Interviewer: The target is a HicA family addiction module toxin from the Parcubacteria group, with this sequence: MKPAEMLRVLLKAGFVIIRTRGSHILLRHPVTKRATTVLMHSGDLYRRTIANTLKQAGLPVKEFLRLLKH

The starting binder is a nanobody: QVQLVESGGGLVQAGGSLRLSCAASGFTFDIPQLGWYRQAPGKEREFVAAIRVVTGSTYYADSVKGRFTISRDNAKNTVYLQMNSLKPEDTAVYYCAVFAFSRSNPDIFYGYWGQGTQVTVSS

In silico complex, binder last:
């Protein structure tokens, strides 16, 4: 999974980009107030990085998989 | 050639109103978010408001909710920020930002920023 795919899922989930600093993109959900960061790079995300991002976002794996599929 | 041009800043008394405009041109991207951000002296740039292009849904920072309204004119490729009930703490440089994915390579993400427009709210 590429960073851009994760970013797309978070945007579909209702997250808003609130800050960028270099390759770091900070997103926050305007309702839940949860925040998470995506690091934009050319390689795939490690499984642990995906898991940590979803945990910080409060995004259940089931909902994540649904948003990947549409 | 991507260009973002802000306008509408200025000096206004507390309680007053201003309307910021951001003209966007040169885009061949998939744009999920347009937004306004601001930076006061000695502070980091902070989120103000955003609009989702596809749904038209709007989002606001708590500090501006109920006072500021973001809107978009699709026909003119322009995004606006209506700022009412302005306070001295709203004094900042306001930036328009576009966050976009390349249509030809969806793994490429861009953030584009305007030059900023100064808003000064006097007491």
């Amino acid at each position: 999974m590429k960073p851009a795919e994760m970013l797309r899922v978070l945007l579909k989930a209702g997250f808003v980009i609130i800050r960028t600093r270099g390759s770091h993109i900070l997103l926050r959900h305007p309702v839940t107030k949860r925040a998470t960061t995506v690091l934009m790079h050319s390689g795939d995300l490690y499984r642990r990085t995906i898991a940590n991002t979803l945990k910080q976002a409060g995004l259940p794996v089931k909902e994540f998989l649904r948003l990947l599929k549409h | 050639q991507v260009q973002l041009v802000e306008s509408g800043g200025g000096l206004v008394q507390a309680g007053g109103s201003l309307r910021l405009s951001c003209a966007a041109s040169g885009f061949t991207f998939d744009i999920p978010q347009l937004g306004w951000y601001r930076q006061a002296p000695g502070k980091e740039r902070e989120f103000v408001a955003a609009i989702r292009v596809v749904t038209g849904s709007t989002y606001y920072a708590d500090s501006v909710k109920g006072r500021f309204t973001i809107s978009r004119d699709n026909a003119k490729n322009t995004v606006y920020l209506q700022m009412n009930s302005l306070k001295p703490e709203d004094t900042a440089v306001y930036y328009c930002a576009v966050f976009a994915f390349s249509r030809s390579n969806p793994d490429i993400f861009y953030g584009y920023w305007g030059q900023g427009t100064q808003v000064t709210v006097s007491s």

Where do they meet?

Designer: The site spans a target helix carrying A4, L7, R8 and L11, and a strand carrying V16, I17 and I18. The nanobody approaches with its three binding loops, the CDRs, and part of its framework. Numbering runs sequentially along each chain, without an antibody scheme. The structures, and every verdict on whether binding rises, falls or holds, are computed rather than measured.

Interviewer: Each mutant is compared with the best design so far, the reference. What does F101->R in CDR3 do?

Designer: It is predicted to destabilize the complex severely. F101 lies against target A4, L7, R8 and L11, whereas arginine keeps only R8, and binder P106 loses its backbone hydrogen bond to that residue. Giving up a hydrophobic surface while bringing two positive charges together probably explains the cost.

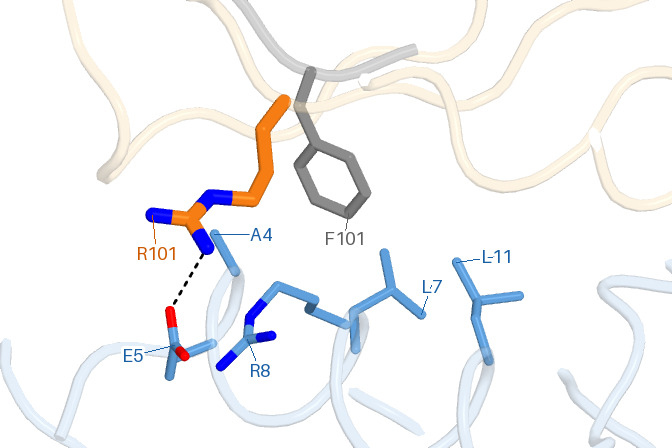
F101->R beside target A4, L7, R8 and L11, with the old side chain gray, the new one orange and target residues blue. Dashes in these pictures mark polar contacts in a single prediction; the text goes by what most predictions agree on, which may be fewer bonds.

Interviewer: And F99->N, in the same loop?

Designer: The prediction is a less stable complex. The phenylalanine spans target I17 and T20, while the small, polar asparagine reaches only I17. Binder F109 also loses touch with target M40, so the ring may support neighbouring contacts.

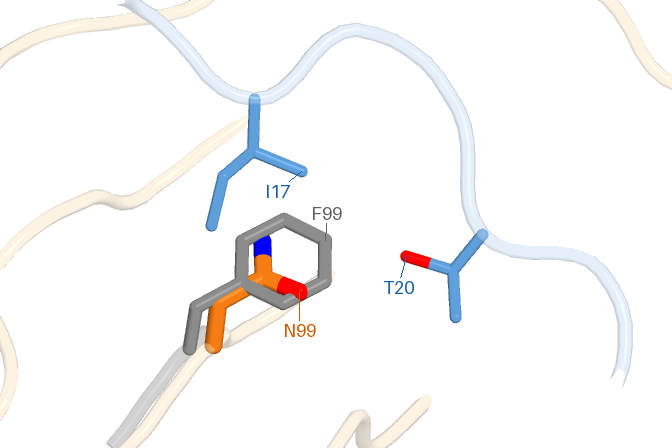
F99->N with target I17 and T20.

Interviewer: What about P32->Y in CDR1?

Designer: This substitution is predicted to stabilize the complex, and the mutant becomes the reference. Proline touches only target L11; tyrosine keeps that and extends to R8. An aromatic ring can lie along an arginine side chain, and the wider coverage of the helix is a likely source of the gain.

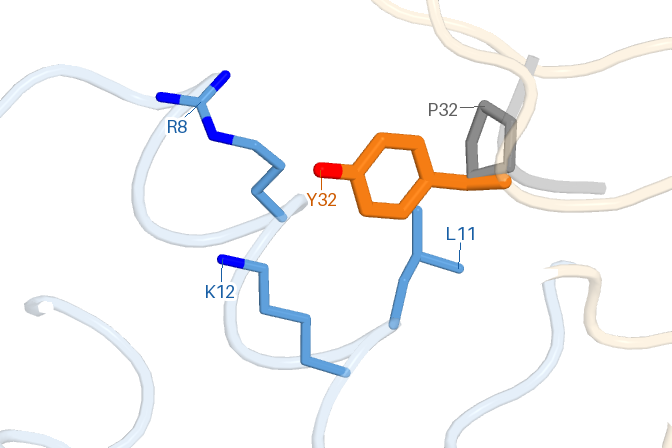
P32->Y with target R8, L11 and K12.

Interviewer: Back in CDR3, how does F101->V fare?

Designer: It is predicted to destabilize the complex. Valine still meets target A4, L7 and R8 but falls short of L11, and the hydrogen bond from binder P106 to target R8 disappears. Hydrophobic character alone seems insufficient without the ring's reach.

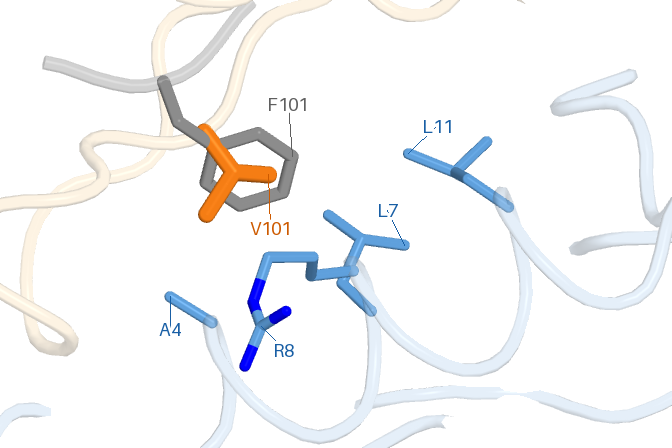
F101->V with target A4, L7, R8 and L11.

Interviewer: What happens with A50->H in CDR2?

Designer: A large destabilization is predicted. Alanine only grazes target V16. Histidine rests against it, but binder R52 loses its own contact with V16. That exchange hardly explains so large an effect, though the space may be too tight for a bulky, polar ring.

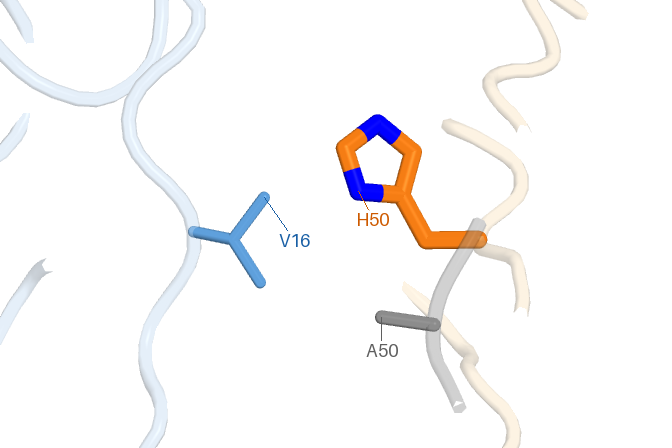
A50->H with target V16.

Interviewer: And Y59->L, further along CDR2?

Designer: The complex is expected to lose stability. Leucine touches target V16 and P30 just as tyrosine does, so the contacts offer no clear reason.

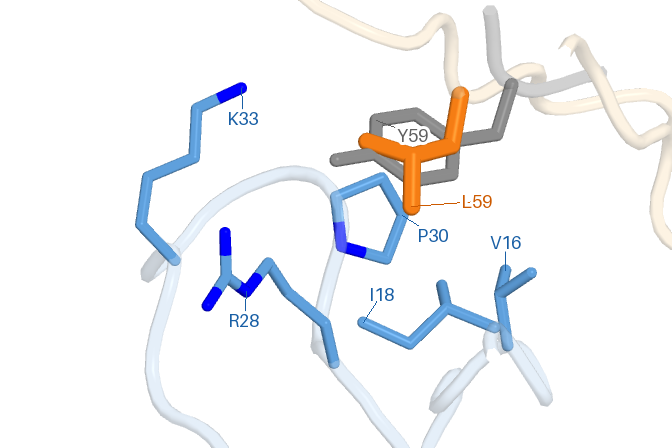
Y59->L with target V16, I18, R28 and P30.

Interviewer: What does Y59->I give?

Designer: It too is predicted to destabilize the complex, again with target V16 and P30 still in contact. Since both aliphatic replacements fall short, I infer that tyrosine's flat ring or its hydroxyl suits this surface. Y59 stays.

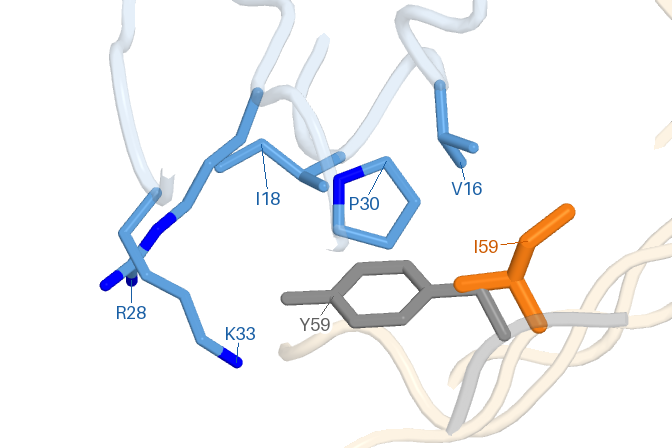
Y59->I with target V16, I18, R28 and P30.

Interviewer: How about F99->L in CDR3?

Designer: Predicted stability drops sharply. Leucine leaves target I17 and T20 for L11. Binder Q33 loses both its contact with target V16 and its hydrogen bond to the I17 backbone, and binder Y32 parts from target R8. This wider disturbance may be why leucine costs more than asparagine, despite looking more conservative.

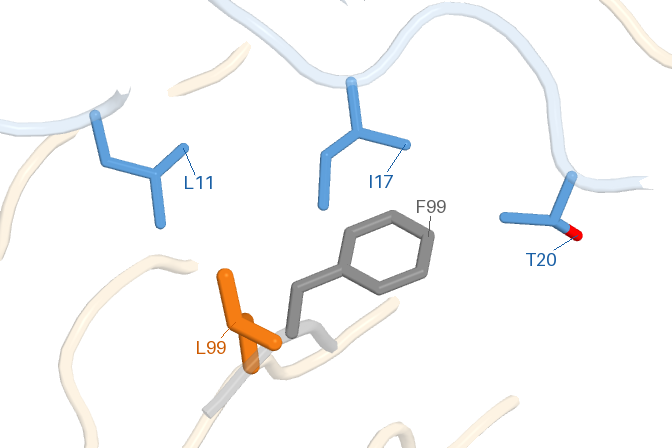
F99->L with target L11, I17 and T20.

Interviewer: And I108->V, also in CDR3?

Designer: Stability is predicted to stay about the same. Either side chain merely brushes target A4, so removing one carbon changes little at the interface. The reference keeps isoleucine.

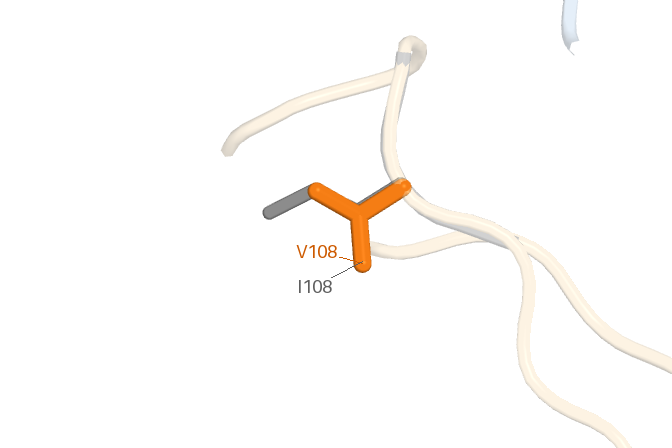
I108->V, with no target residue close enough to draw.

Interviewer: What does R52->F do in CDR2?

Designer: It is predicted to destabilize the complex. Arginine lies against target G14 and V16, and phenylalanine keeps both while adding F15. The extra contact doesn't explain a loss, but a nonpolar ring may be a poor partner for the exposed backbone of this target loop.

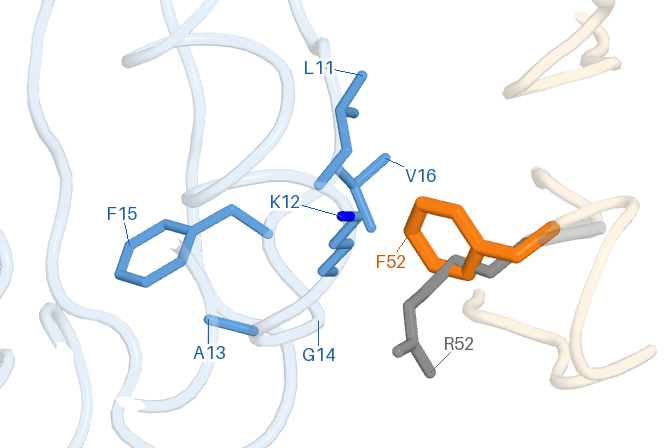
R52->F with target L11, G14, F15 and V16.

Interviewer: What about F109->A in CDR3?

Designer: This mutant is predicted to destabilize the complex greatly. F109 nestles among target L7, I17, I25 and M40, a hydrophobic cluster where helix and strands meet. Alanine barely reaches L7 and M40, presumably leaving that patch poorly covered.

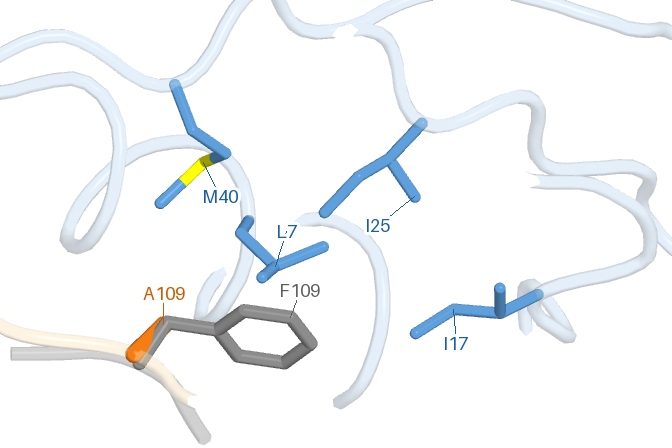
F109->A with target L7, I17, I25 and M40.

Interviewer: And nearby, D107->S?

Designer: A more stable complex is predicted, so S107 joins Y32 in the reference. Aspartate touches target K2 but sits near the negative charge of target E5. Neutral serine contacts both, probably relieving repulsion. Meanwhile target R8 gains a hydrogen bond with binder Y32 and loses one with binder P106, which may also matter.

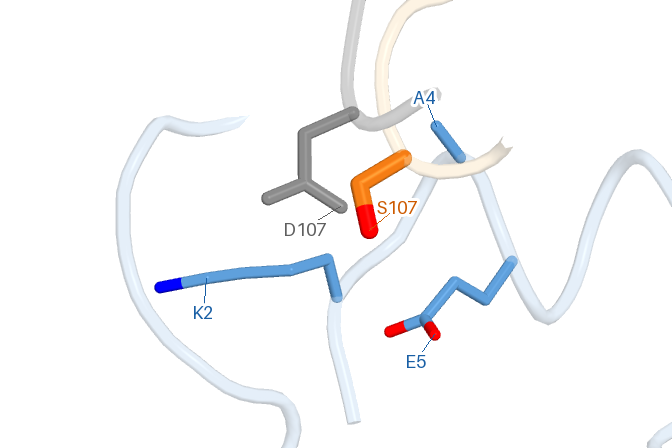
D107->S with target K2, A4 and E5.

Interviewer: Returning to CDR2, how does R52->N fare?

Designer: It is predicted to stabilize the complex and is carried forward. In the current reference, arginine touches target G14 and V16 and hydrogen bonds to the L11 backbone. Asparagine bonds to the backbones of both L11 and F15. Binder V54 also gains target K12, and binder Y59 gains target I18 and R28. The compact amide may satisfy the backbone while letting CDR2 settle closer.

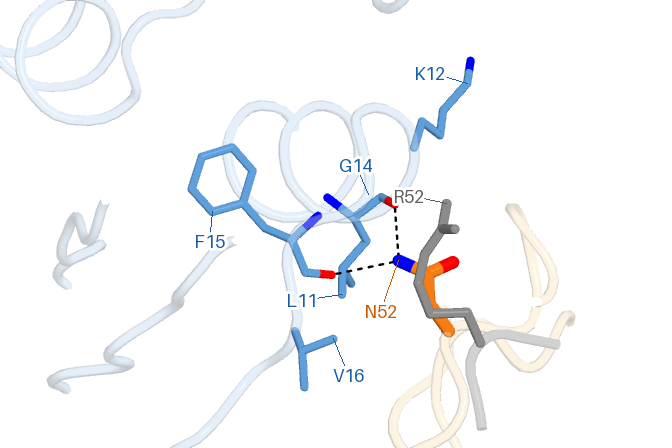
R52->N with target L11, K12, G14, F15 and V16.

Interviewer: What comes of F109->L in CDR3?

Designer: Destabilization is predicted. Of the ring's target partners, L7, I17, I25 and M40, leucine retains only L7. Binder N52 picks up target G14, apparently too little to compensate for the uncovered hydrophobic surface.

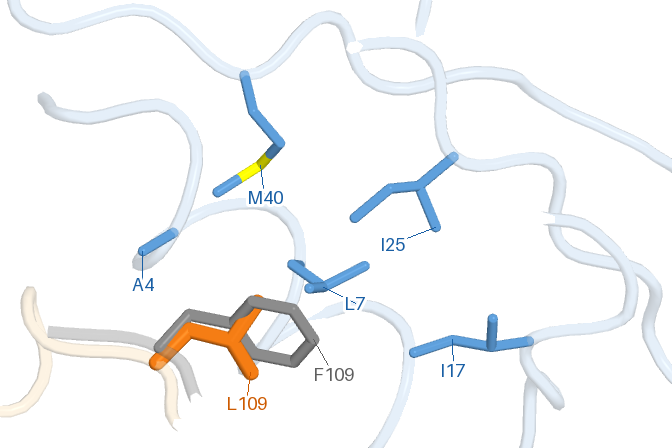
F109->L with target L7, I17, I25 and M40.

Interviewer: And F101->L?

Designer: The modelled complex becomes less stable. Leucine keeps target A4 and R8 but loses L7 and L11. Contacts between binder Y32 and target K12, and between binder P106 and target R8, go too. Like arginine and valine, it seems unable to cover the helix as phenylalanine does.

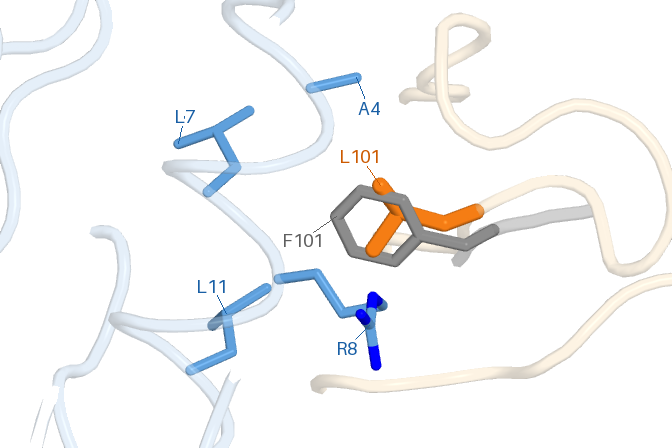
F101->L with target A4, L7, R8 and L11.

Interviewer: What does Q33->W do in CDR1?

Designer: It is predicted to destabilize the complex strongly. Glutamine lies along target V16 and I17 and hydrogen bonds to the I17 backbone. Tryptophan touches L11 and V16 and forfeits that bond. Binder Y37, N52 and V54 also lose interactions with target I18, F15 and K12, respectively, suggesting that its bulk disturbs the surrounding fit.

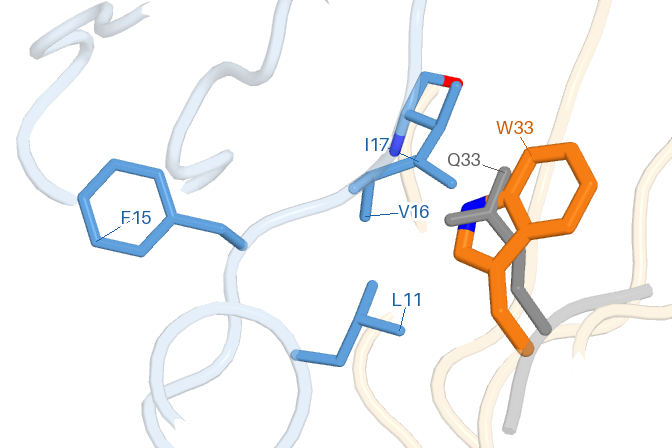
Q33->W with target L11, F15, V16 and I17.

Interviewer: How does I108->V behave now that S107 and N52 are present?

Designer: Again, predicted stability is essentially unchanged. Both side chains only skim target A4, and the substitution is not kept.

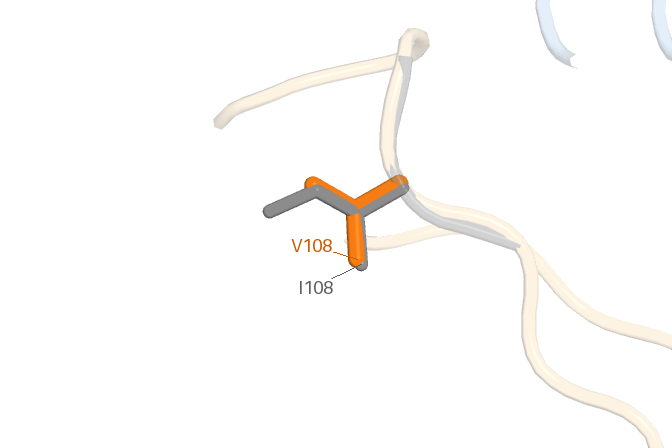
I108->V, with no target residue near enough to appear.

Interviewer: And its neighbour, F109->I?

Designer: That is predicted to destabilize the complex. Isoleucine touches target A4 in place of L7, I17, I25 and M40. A new hydrogen bond from binder Y59 to target R28 doesn't offset the loss. The branched side chain probably has the wrong shape for the cluster.

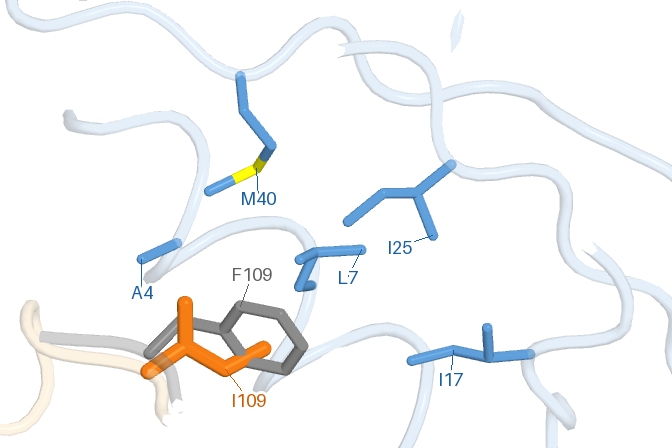
F109->I with target A4, L7, I17, I25 and M40.

Interviewer: Which design comes out best overall?

Designer: The one combining P32->Y, D107->S and R52->N. It is predicted to form a far more stable complex than the starting nanobody, and its interface is modelled with confidence. Its sequence is: QVQLVESGGGLVQAGGSLRLSCAASGFTFDIYQLGWYRQAPGKEREFVAAINVVTGSTYYADSVKGRFTISRDNAKNTVYLQMNSLKPEDTAVYYCAVFAFSRSNPSIFYGYWGQGTQVTVSS

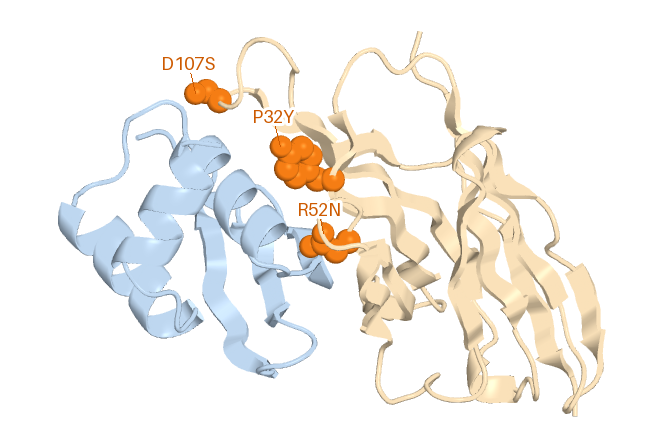
The whole final complex, with the target pale blue, the binder pale orange and side chains that differ from the start as orange spheres.

Interviewer: So what does this target want from a binder?

Designer: The predictions favor a core of CDR3 phenylalanines: F99 against target I17 and T20, F101 across the helix, and F109 among target L7, I17, I25 and M40. Every replacement tried there lowers predicted stability, even the hydrophobic ones. Around that core they favor tyrosine at binder position 32, beside target R8 and L11, and at 59, over target V16 and P30.

They also favor amides that hydrogen bond to the target's backbone, Q33 to I17 and N52 to L11 and F15, and a small neutral residue at binder position 107. Position 108 accepts isoleucine or valine. What they discourage on the binder is bulky rings at 33, 50 and 52, a positive charge at 101 beside target R8, and a negative charge at 107 beside target E5.